# Nanobody variants against a JmjC domain-containing protein

The starting design was a 117-residue nanobody modelled against strands and loops of a JmjC domain-containing protein from Bacillales, which it met with its framework face and CDR3. Every structure and binding outcome here was computed rather than measured.

Target sequence, possibly one domain of the protein: MIAINDFMELVRQTNALTNKENEEDLCQLVKNYANLEQVMDWLNGLVECNNEEQTLKLASLMELHPLGFEKYVIWNDNFDGPRMRLHYWPENKWPFESIHDHRFNFCSTILCGSYTHETYNVKQGNGNHVELELTGSTLMKKGDVYYFPAGMFHRVLPSDEMTLSLIIRSEAILPYSRVVDPSTKILRNAFGAKNKFIERISNLTQQLSKTKSGLISGGGN

Starting nanobody: QLQLVESGGGLVQAGGSLRLSCTASGSWLKMGWFRQGPGKEREFVAYITSKGGDTYYADSVKGRFTISRDNAKNTLYLQMNSLKSEDTAVYYCAAKIEVGGRVREVWGKGTRVTVSS

A model of the two together, with the target as the first chain:
């Protein structure tokens, strides 16, 4: 067993989160250490942890989707740095899975269950309508490990059994991600929470400025 | 390749009912419905398994929508009762199938449901 902070220091020493040429070093490290028993030990450490500020931060990053995919961030070094997370599909769930890329590089391993990992080429068409080409379809099962770079398109199709995967991602190295609906083939941009918050506050101040300017103009005696 | 053909969409008043159909051209592991409302992401509605006929529903439709199947016609139905304006969406039939030991997802073209008040 290795402590989660010690493991993430080994991950940092590979430089593979930011350097694709080192991806095999990271995949081997994950294969050697990040099995289900090790991850359960890390989860027990989280339950026993008395750091309320860290626990609240990890909790704020949790995403729960009824009848679908659940995301738990179980390690985070700082605000915008690397993260470790679990992706969980309960048995007999059918989440909608768009074809998407990520702002970050990641390494993933299957802890239990299985899913089909599909990869795509996406070519811009007219406006936001794209052309999709399936380039790979691989059954991923317990113990399988893979690296996936930022900006490449993929999705997962979980099996009927309960499926759990561990993901180690880099910091964001792209400004936003892209999402394609597989049936309409409409592409949209998706922004991280920080950029989305700033954009919405900016829009709000613009609307308030219009209201204030309109009030001054309309009320100008 | 498995093909899915939806039908039954249309305009209906709030509080009304509508039944969607989806005919599959082959075998499937599970079939179901998703929907995408104006300005929203596509969301799960309901599915039924081929083995056992087990049904699952999103909370937003539970008690109002019923999914069922006709094995002779290889057709899936979604009975939608007590319709609300928020049920307005394009409804997509979907299937999970097994090809070469891998799960694949197949989609219909969608059928539009508009609920007017």
């Amino acid at each position: 067993m290795i402590a989660i902070n010690d493991f993430m220091e080994l991950v940092r020493q590979t430089n593979a989160l930011t350097n694709k040429e080192n991806e095999e070093d990271l995949c081997q490290l994950v294969k050697n250490y990040a099995n289900l028993e090790q991850v359960m030990d890390w989860l027990n450490g989280l339950v026993e942890c008395n750091n309320e500020e860290q626990t609240l931060k990890l909790a704020s990053l949790m995403e729960l989707h009824p009848l679908g995919f659940e995301k738990y961030v179980i390690w985070n070094d700082n605000f915008d740095g690397p993260r470790m997370r679990l992706h969980y599909w309960p048995e007999n769930k059918w989440p909608f899975e768009s074809i998407h890329d990520h702002r970050f590089n990641f390494c993933s391993t299957i802890l239990c269950g299985s899913y089909t990992h599909e990869t795509y080429n996406v070519k811009q068409g007219n406006g936001n309508h794209v052309e999709l080409e399936l380039t790979g379809s691989t059954l991923m099962k317990k113990g399988d490990v893979y690296y996936f770079p930022a900006g490449m398109f993929h999705r997962v199709l979980p099996s009927d059994e309960m499926t759990l995967s561990l993901i180690i991602r880099s910091e964001a190295i792209l400004p936003y991600s892209r999402v394609v609906d597989p049936s309409t083939k409409i592409l949209r941009n998706a922004f991280g929470a920080k950029n989305k918050f700033i954009e919405r506050i900016s829009n709000l101040t613009q609307q308030l400025s219009k209201t204030k300017s309109g009030l001054i103009s309309g009320g100008g005696n | 390749q498995l093909q899915l053909v939806e039908s039954g969409g249309g305009l209906v008043q709030a509080g009304g009912s509508l039944r969607l159909s989806c005919t599959a051209s082959g075998s499937w592991l599970k079939m179901g419905w998703f929907r995408q409302g104006p300005g929203k992401e596509r969301e799960f509605v309901a599915y039924i398994t081929s083995k056992g006929g087990d049904t699952y529903y999103a909370d937003s439709v539970k008690g109002r929508f019923t999914i069922s199947r006709d094995n002779a016609k290889n057709t899936l139905y979604l009975q939608m009762n007590s319709l609300k304006s928020e049920d307005t969406a394009v409804y997509y039939c979907a299937a999970k199938i097994e090809v070469g030991g891998r799960v694949r997802e197949v989609w219909g073209k969608g059928t539009r449901v508009t609920v007017s008040s």

Numbering is sequential along each chain and follows no antibody scheme. Binder K30, F34, F44, Y47, A94, K96 and E105 surrounded the target's loop residue W94. Binder K30, E41, R42, R104 and E105 formed salt bridges with target D160, R188, D181, E118 and R155, respectively. Each mutant was built on and compared with the best design so far, called the working design.

## 1. R104L

The CDR3 replacement R104L was predicted to be strongly deleterious. The arginine had paired with E118 on a target strand, and the mutant could not be placed reliably. Leucine cannot form that salt bridge, which probably accounted for the loss.

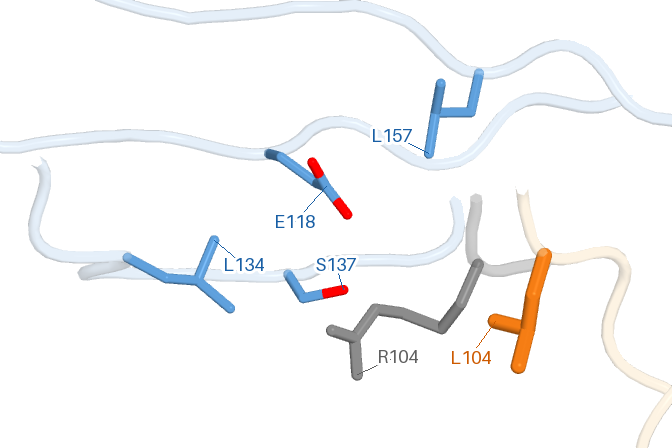
R104L is shown with target E118, L134, S137 and L157, with the old side chain gray, the new orange and the target blue. Here and below, any dashes link polar atoms that lie close in one sampled model; the discussion ignores those that don't recur across predictions.

## 2. Y47M

With Y47M, at the edge of CDR2, the nanobody was predicted to bind worse. Tyrosine had rested against target N92 and W94 and hydrogen-bonded to the N92 backbone. No dependable pose emerged for methionine, whose flexible chain may fit this loop less well than a flat ring.

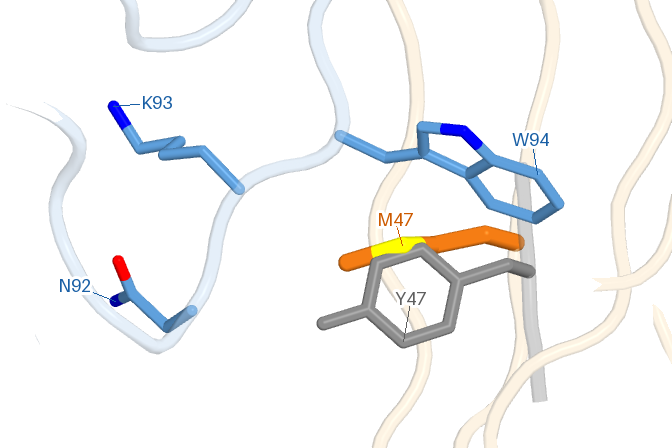
Y47M is shown beside target N92, K93 and W94.

## 3. G32V

The framework mutant G32V was far less likely to bind, by the model. Glycine had only grazed target W94, and with valine the binding geometry became uncertain. A branched side chain here plausibly took up space that the tryptophan needed.

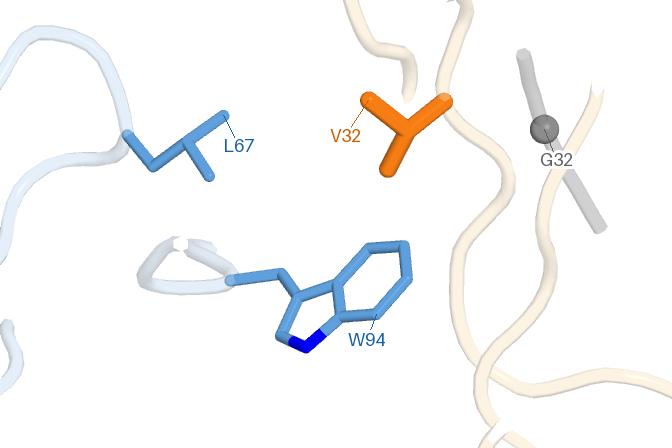
G32V is shown with target L67 and W94.

## 4. K30R+I97V+V103G+E105T

The combination K30R+I97V+V103G+E105T, spanning CDR1 and CDR3, gave a much poorer predicted binder. Binder K30 had contacted target W94 and D160, I97 had no consistent partner, and the V103 backbone had hydrogen-bonded to target T116. Binder E105 had engaged target W94, R155 and L157. The mutant had no trustworthy pose. Losing the glutamate's charge or loosening the loop with glycine could have mattered, but the effects were not separable.

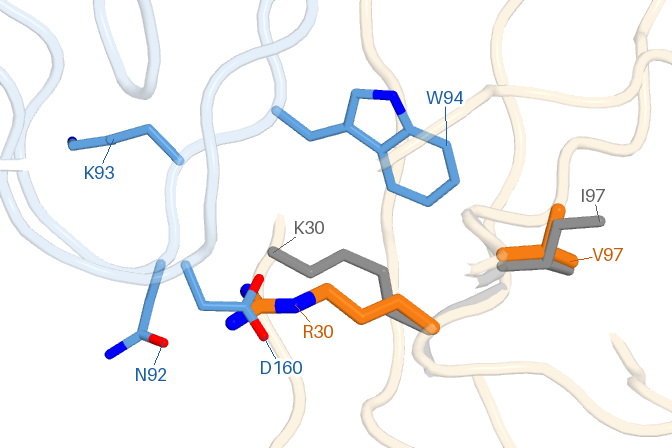
K30R and I97V are overlaid on the earlier pose, near target N92, K93, W94 and D160.

## 5. R102V

R102V, in CDR3, was predicted to be beneficial, and this mutant became the working design. Arginine had lain against target S137 and hydrogen-bonded to its backbone, whereas valine met target T116. A compact nonpolar group may better suit this strand surface, where threonine offers a methyl group. The gain came even though binder Y56 lost its hydrogen bond to target N92.

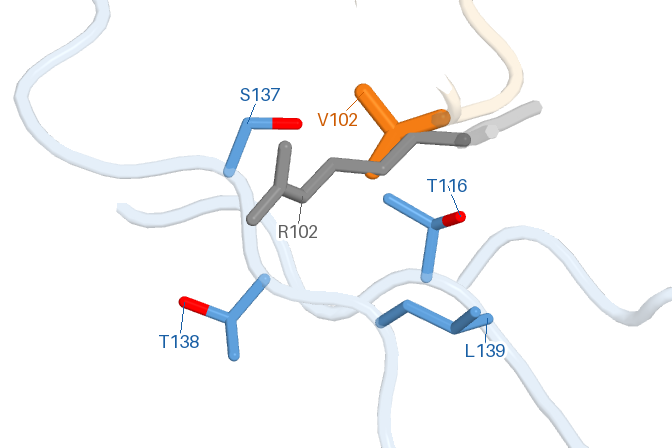
R102V is shown with target T116, S137, T138 and L139.

## 6. K96F

Near the base of CDR3, K96F was predicted to be severely damaging. Lysine had lain along target W94 and donated a hydrogen bond to the target's P158 backbone. The mutant lacked a reliable pose, perhaps because phenylalanine is rigid, bulky and has no side-chain donor.

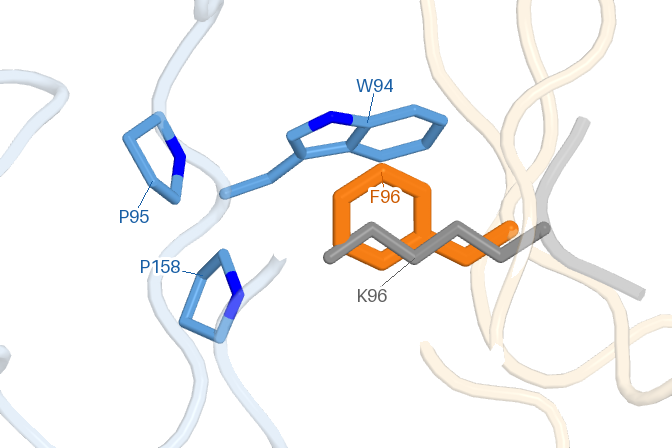
K96F is shown beside target W94, P95 and P158.

## 7. K96R

The K96R mutant was predicted to bind better and was carried forward. Arginine preserved the contact with target W94 and the hydrogen bond to the P158 backbone, and also reached target L157. Taken with K96F, this suggested that the site favors a long, positively charged donor, with arginine supplying extra contact surface.

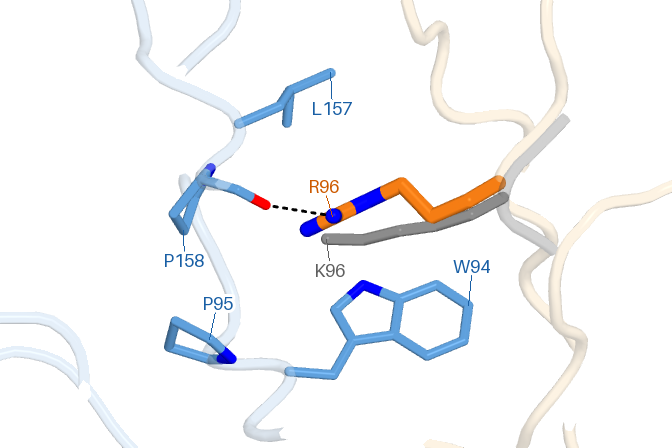
K96R is shown with target W94, P95, L157 and P158.

## 8. L29T+Y47F+G101S+V103A

Together, L29T+Y47F+G101S+V103A were predicted to be advantageous, and all four entered the working design. Binder position 29, in CDR1, had no lasting target contact before or after. F47 gave up tyrosine's hydrogen bond but lay against target K93 as well as N92 and W94. In CDR3, S101 brushed target L139, while A103 met target L157 and made a backbone hydrogen bond to T116, both only grazed by valine in the preceding design.

Elsewhere, binder E41 regained its salt bridge with target R188, and binder R104 lost contact with target L134. Closer seating of the ring or of CDR3 may have helped, but no single replacement could be credited.

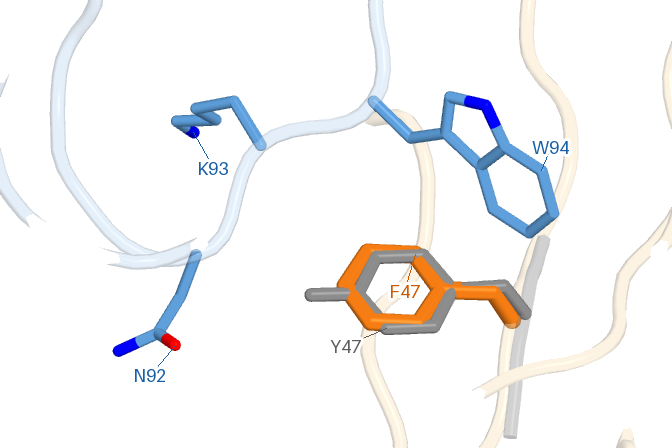
Y47F is shown beside target N92, K93 and W94.

## 9. F47H

F47H was predicted to be neutral, so phenylalanine stayed. Histidine kept the contact with target W94 but not those with N92 and K93, while binder W107 gained one with target P182. Given the earlier methionine result, a flat ring against the tryptophan appeared to be the useful feature.

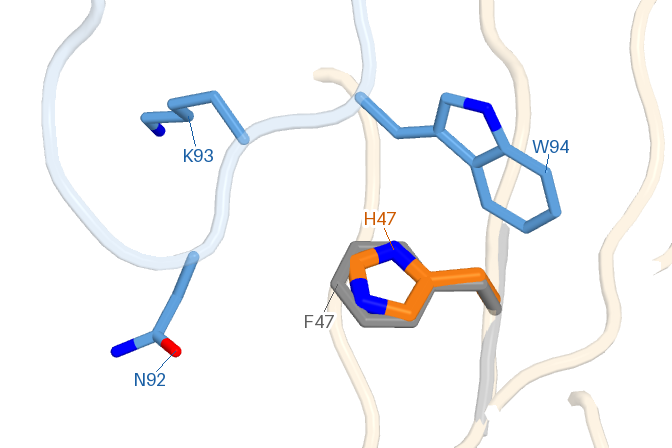
F47H is shown with target N92, K93 and W94.

## 10. Y56L+A94R+A95Y+S101Q

The mutant Y56L+A94R+A95Y+S101Q was predicted to bind far worse. Just past CDR2, L56 retained little of tyrosine's contact with target N92. In CDR3, R94 added hydrogen bonds to the backbone of target W94 and P95, Y95 skimmed W94 as alanine had, and Q101 settled against target L139. Binder R96 gained a salt bridge with target D160.

However, binder F34 and F44 lost their packing against target W94, and binder E41 its pairing with target R188. Added bulk at the CDR3 base may have displaced the framework, outweighing the new polar contacts, although no replacement was tested alone.

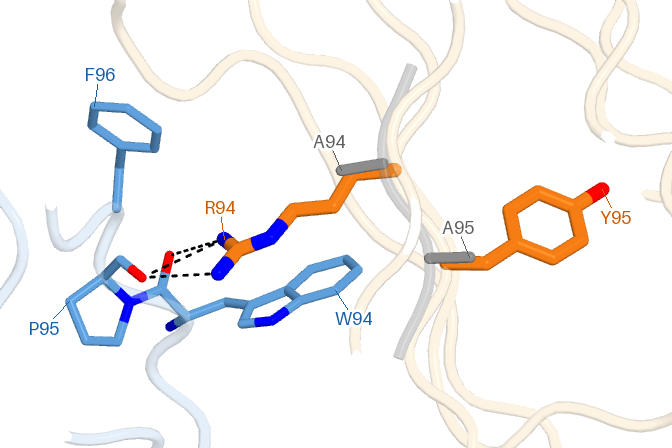
A94R and A95Y are shown with target W94, P95 and F96.

## 11. A103V

The reversion A103V was predicted to be tolerated, with no clear change, and was not kept. Like alanine, valine touched target L157 and made a backbone hydrogen bond to T116, though binder F44 lost contact with target W94. Alanine therefore seemed unnecessary for the gain in mutant 8.

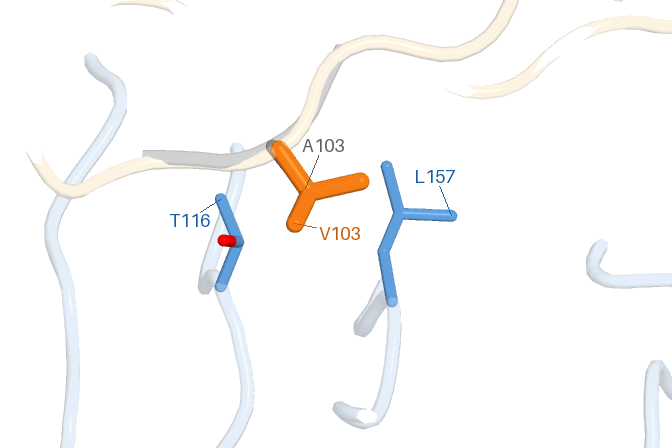
A103V is shown beside target T116 and L157.

## 12. S101F

S101F, in the middle of CDR3, made a poorer predicted binder. Phenylalanine, like serine, hardly reached target L139, so the large hydrophobic group found no real partner. Binder F44 lost contact with target W94, but it had also done so in the neutral A103V mutant, leaving the decline largely unexplained.

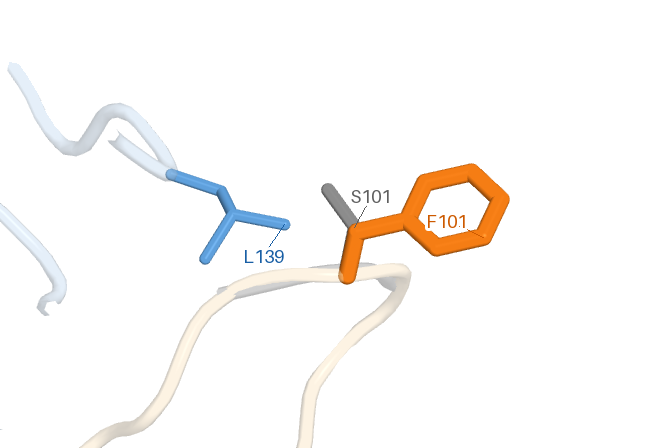
S101F is shown near target L139.

## 13. A94K

By the model, A94K left the nanobody much less likely to bind. Both alanine and lysine lay against target W94, and binder F44 again parted from that residue. These contacts alone did not explain so large a drop. Crowding or burial of a charge was plausible, and would also fit the arginine in mutant 10.

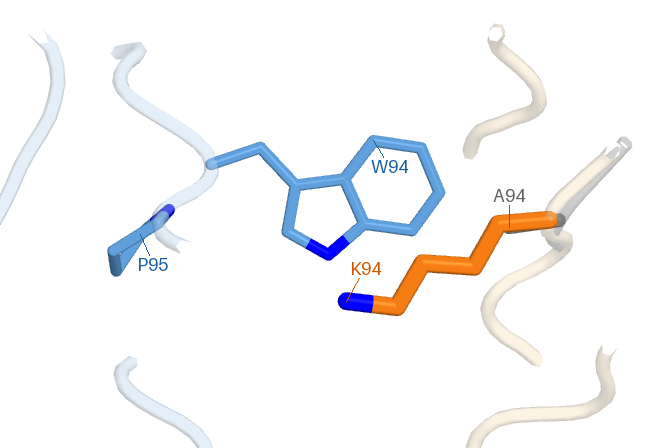
A94K is shown with target W94 and P95.

## 14. A103Y

A103Y was predicted to be deleterious. The backbone hydrogen bond to target T116 survived, but tyrosine lay against target S159 instead of L157, and binder R96 also lost L157. The ring was probably too large for a site that accepted alanine and valine.

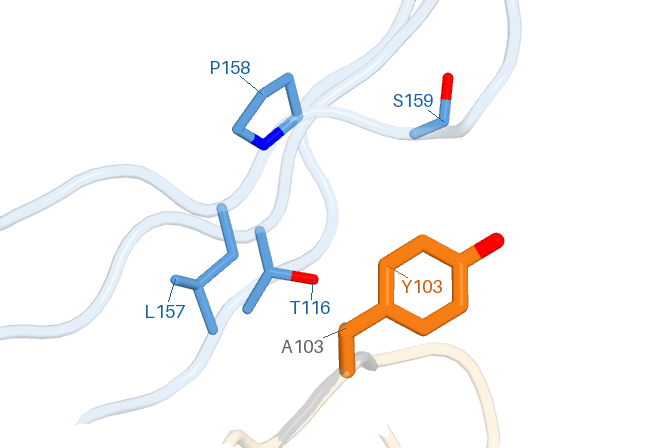
A103Y is shown with target T116, L157, P158 and S159.

## 15. E105H

Late in CDR3, E105H yielded a far poorer predicted binder. Histidine kept the hydrogen bond to target W94 and the packing against W94 and L157, but lost the salt bridge with R155. Binder R96 and A103 also came away from target L157. The negative charge thus appeared important, possibly anchoring the surrounding loop.

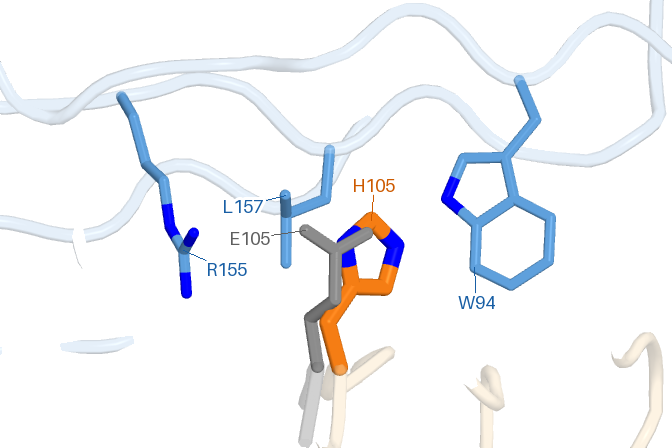
E105H is shown beside target W94, R155 and L157.

## The final design and what the target favors

The best design was mutant 8, which carried L29T+Y47F+K96R+G101S+R102V+V103A and was predicted to bind far better than the start, with a confidently modelled interface.

Final nanobody: QLQLVESGGGLVQAGGSLRLSCTASGSWTKMGWFRQGPGKEREFVAFITSKGGDTYYADSVKGRFTISRDNAKNTLYLQMNSLKSEDTAVYYCAARIEVGSVAREVWGKGTRVTVSS

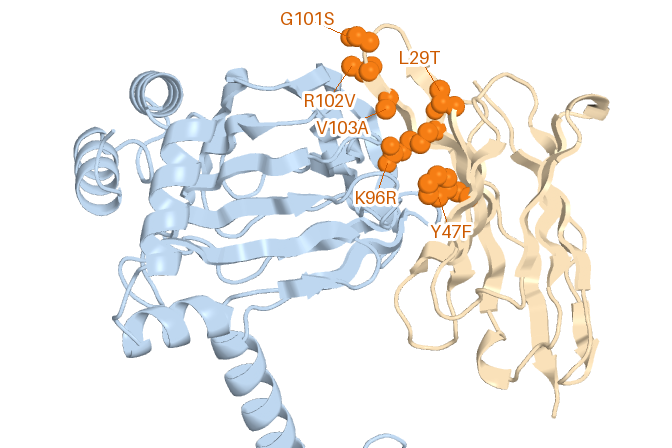
The final complex is shown with the target pale blue, the binder pale orange and side chains differing from the start as orange spheres.

The predictions favored a binder that enclosed target W94 without crowding it. That meant a ring at binder position 47, alongside the unvaried F34 and F44, and small residues at 32 and 94. Arginine was the best residue tried at binder 96, where it spanned target W94, L157 and the P158 backbone.

Along the target's strands, the predictions favored keeping binder R104 and E105 opposite target E118 and R155, with valine at 102 and alanine or valine at 103. Binder K30, E41, R42 and W107 supplied further contacts but were not probed individually. The changes to avoid, by the model, were removing either of those CDR3 salt bridges, placing methionine at 47, enlarging 32, putting a long cation at 94, and introducing large aromatic side chains at 96, 101 or 103.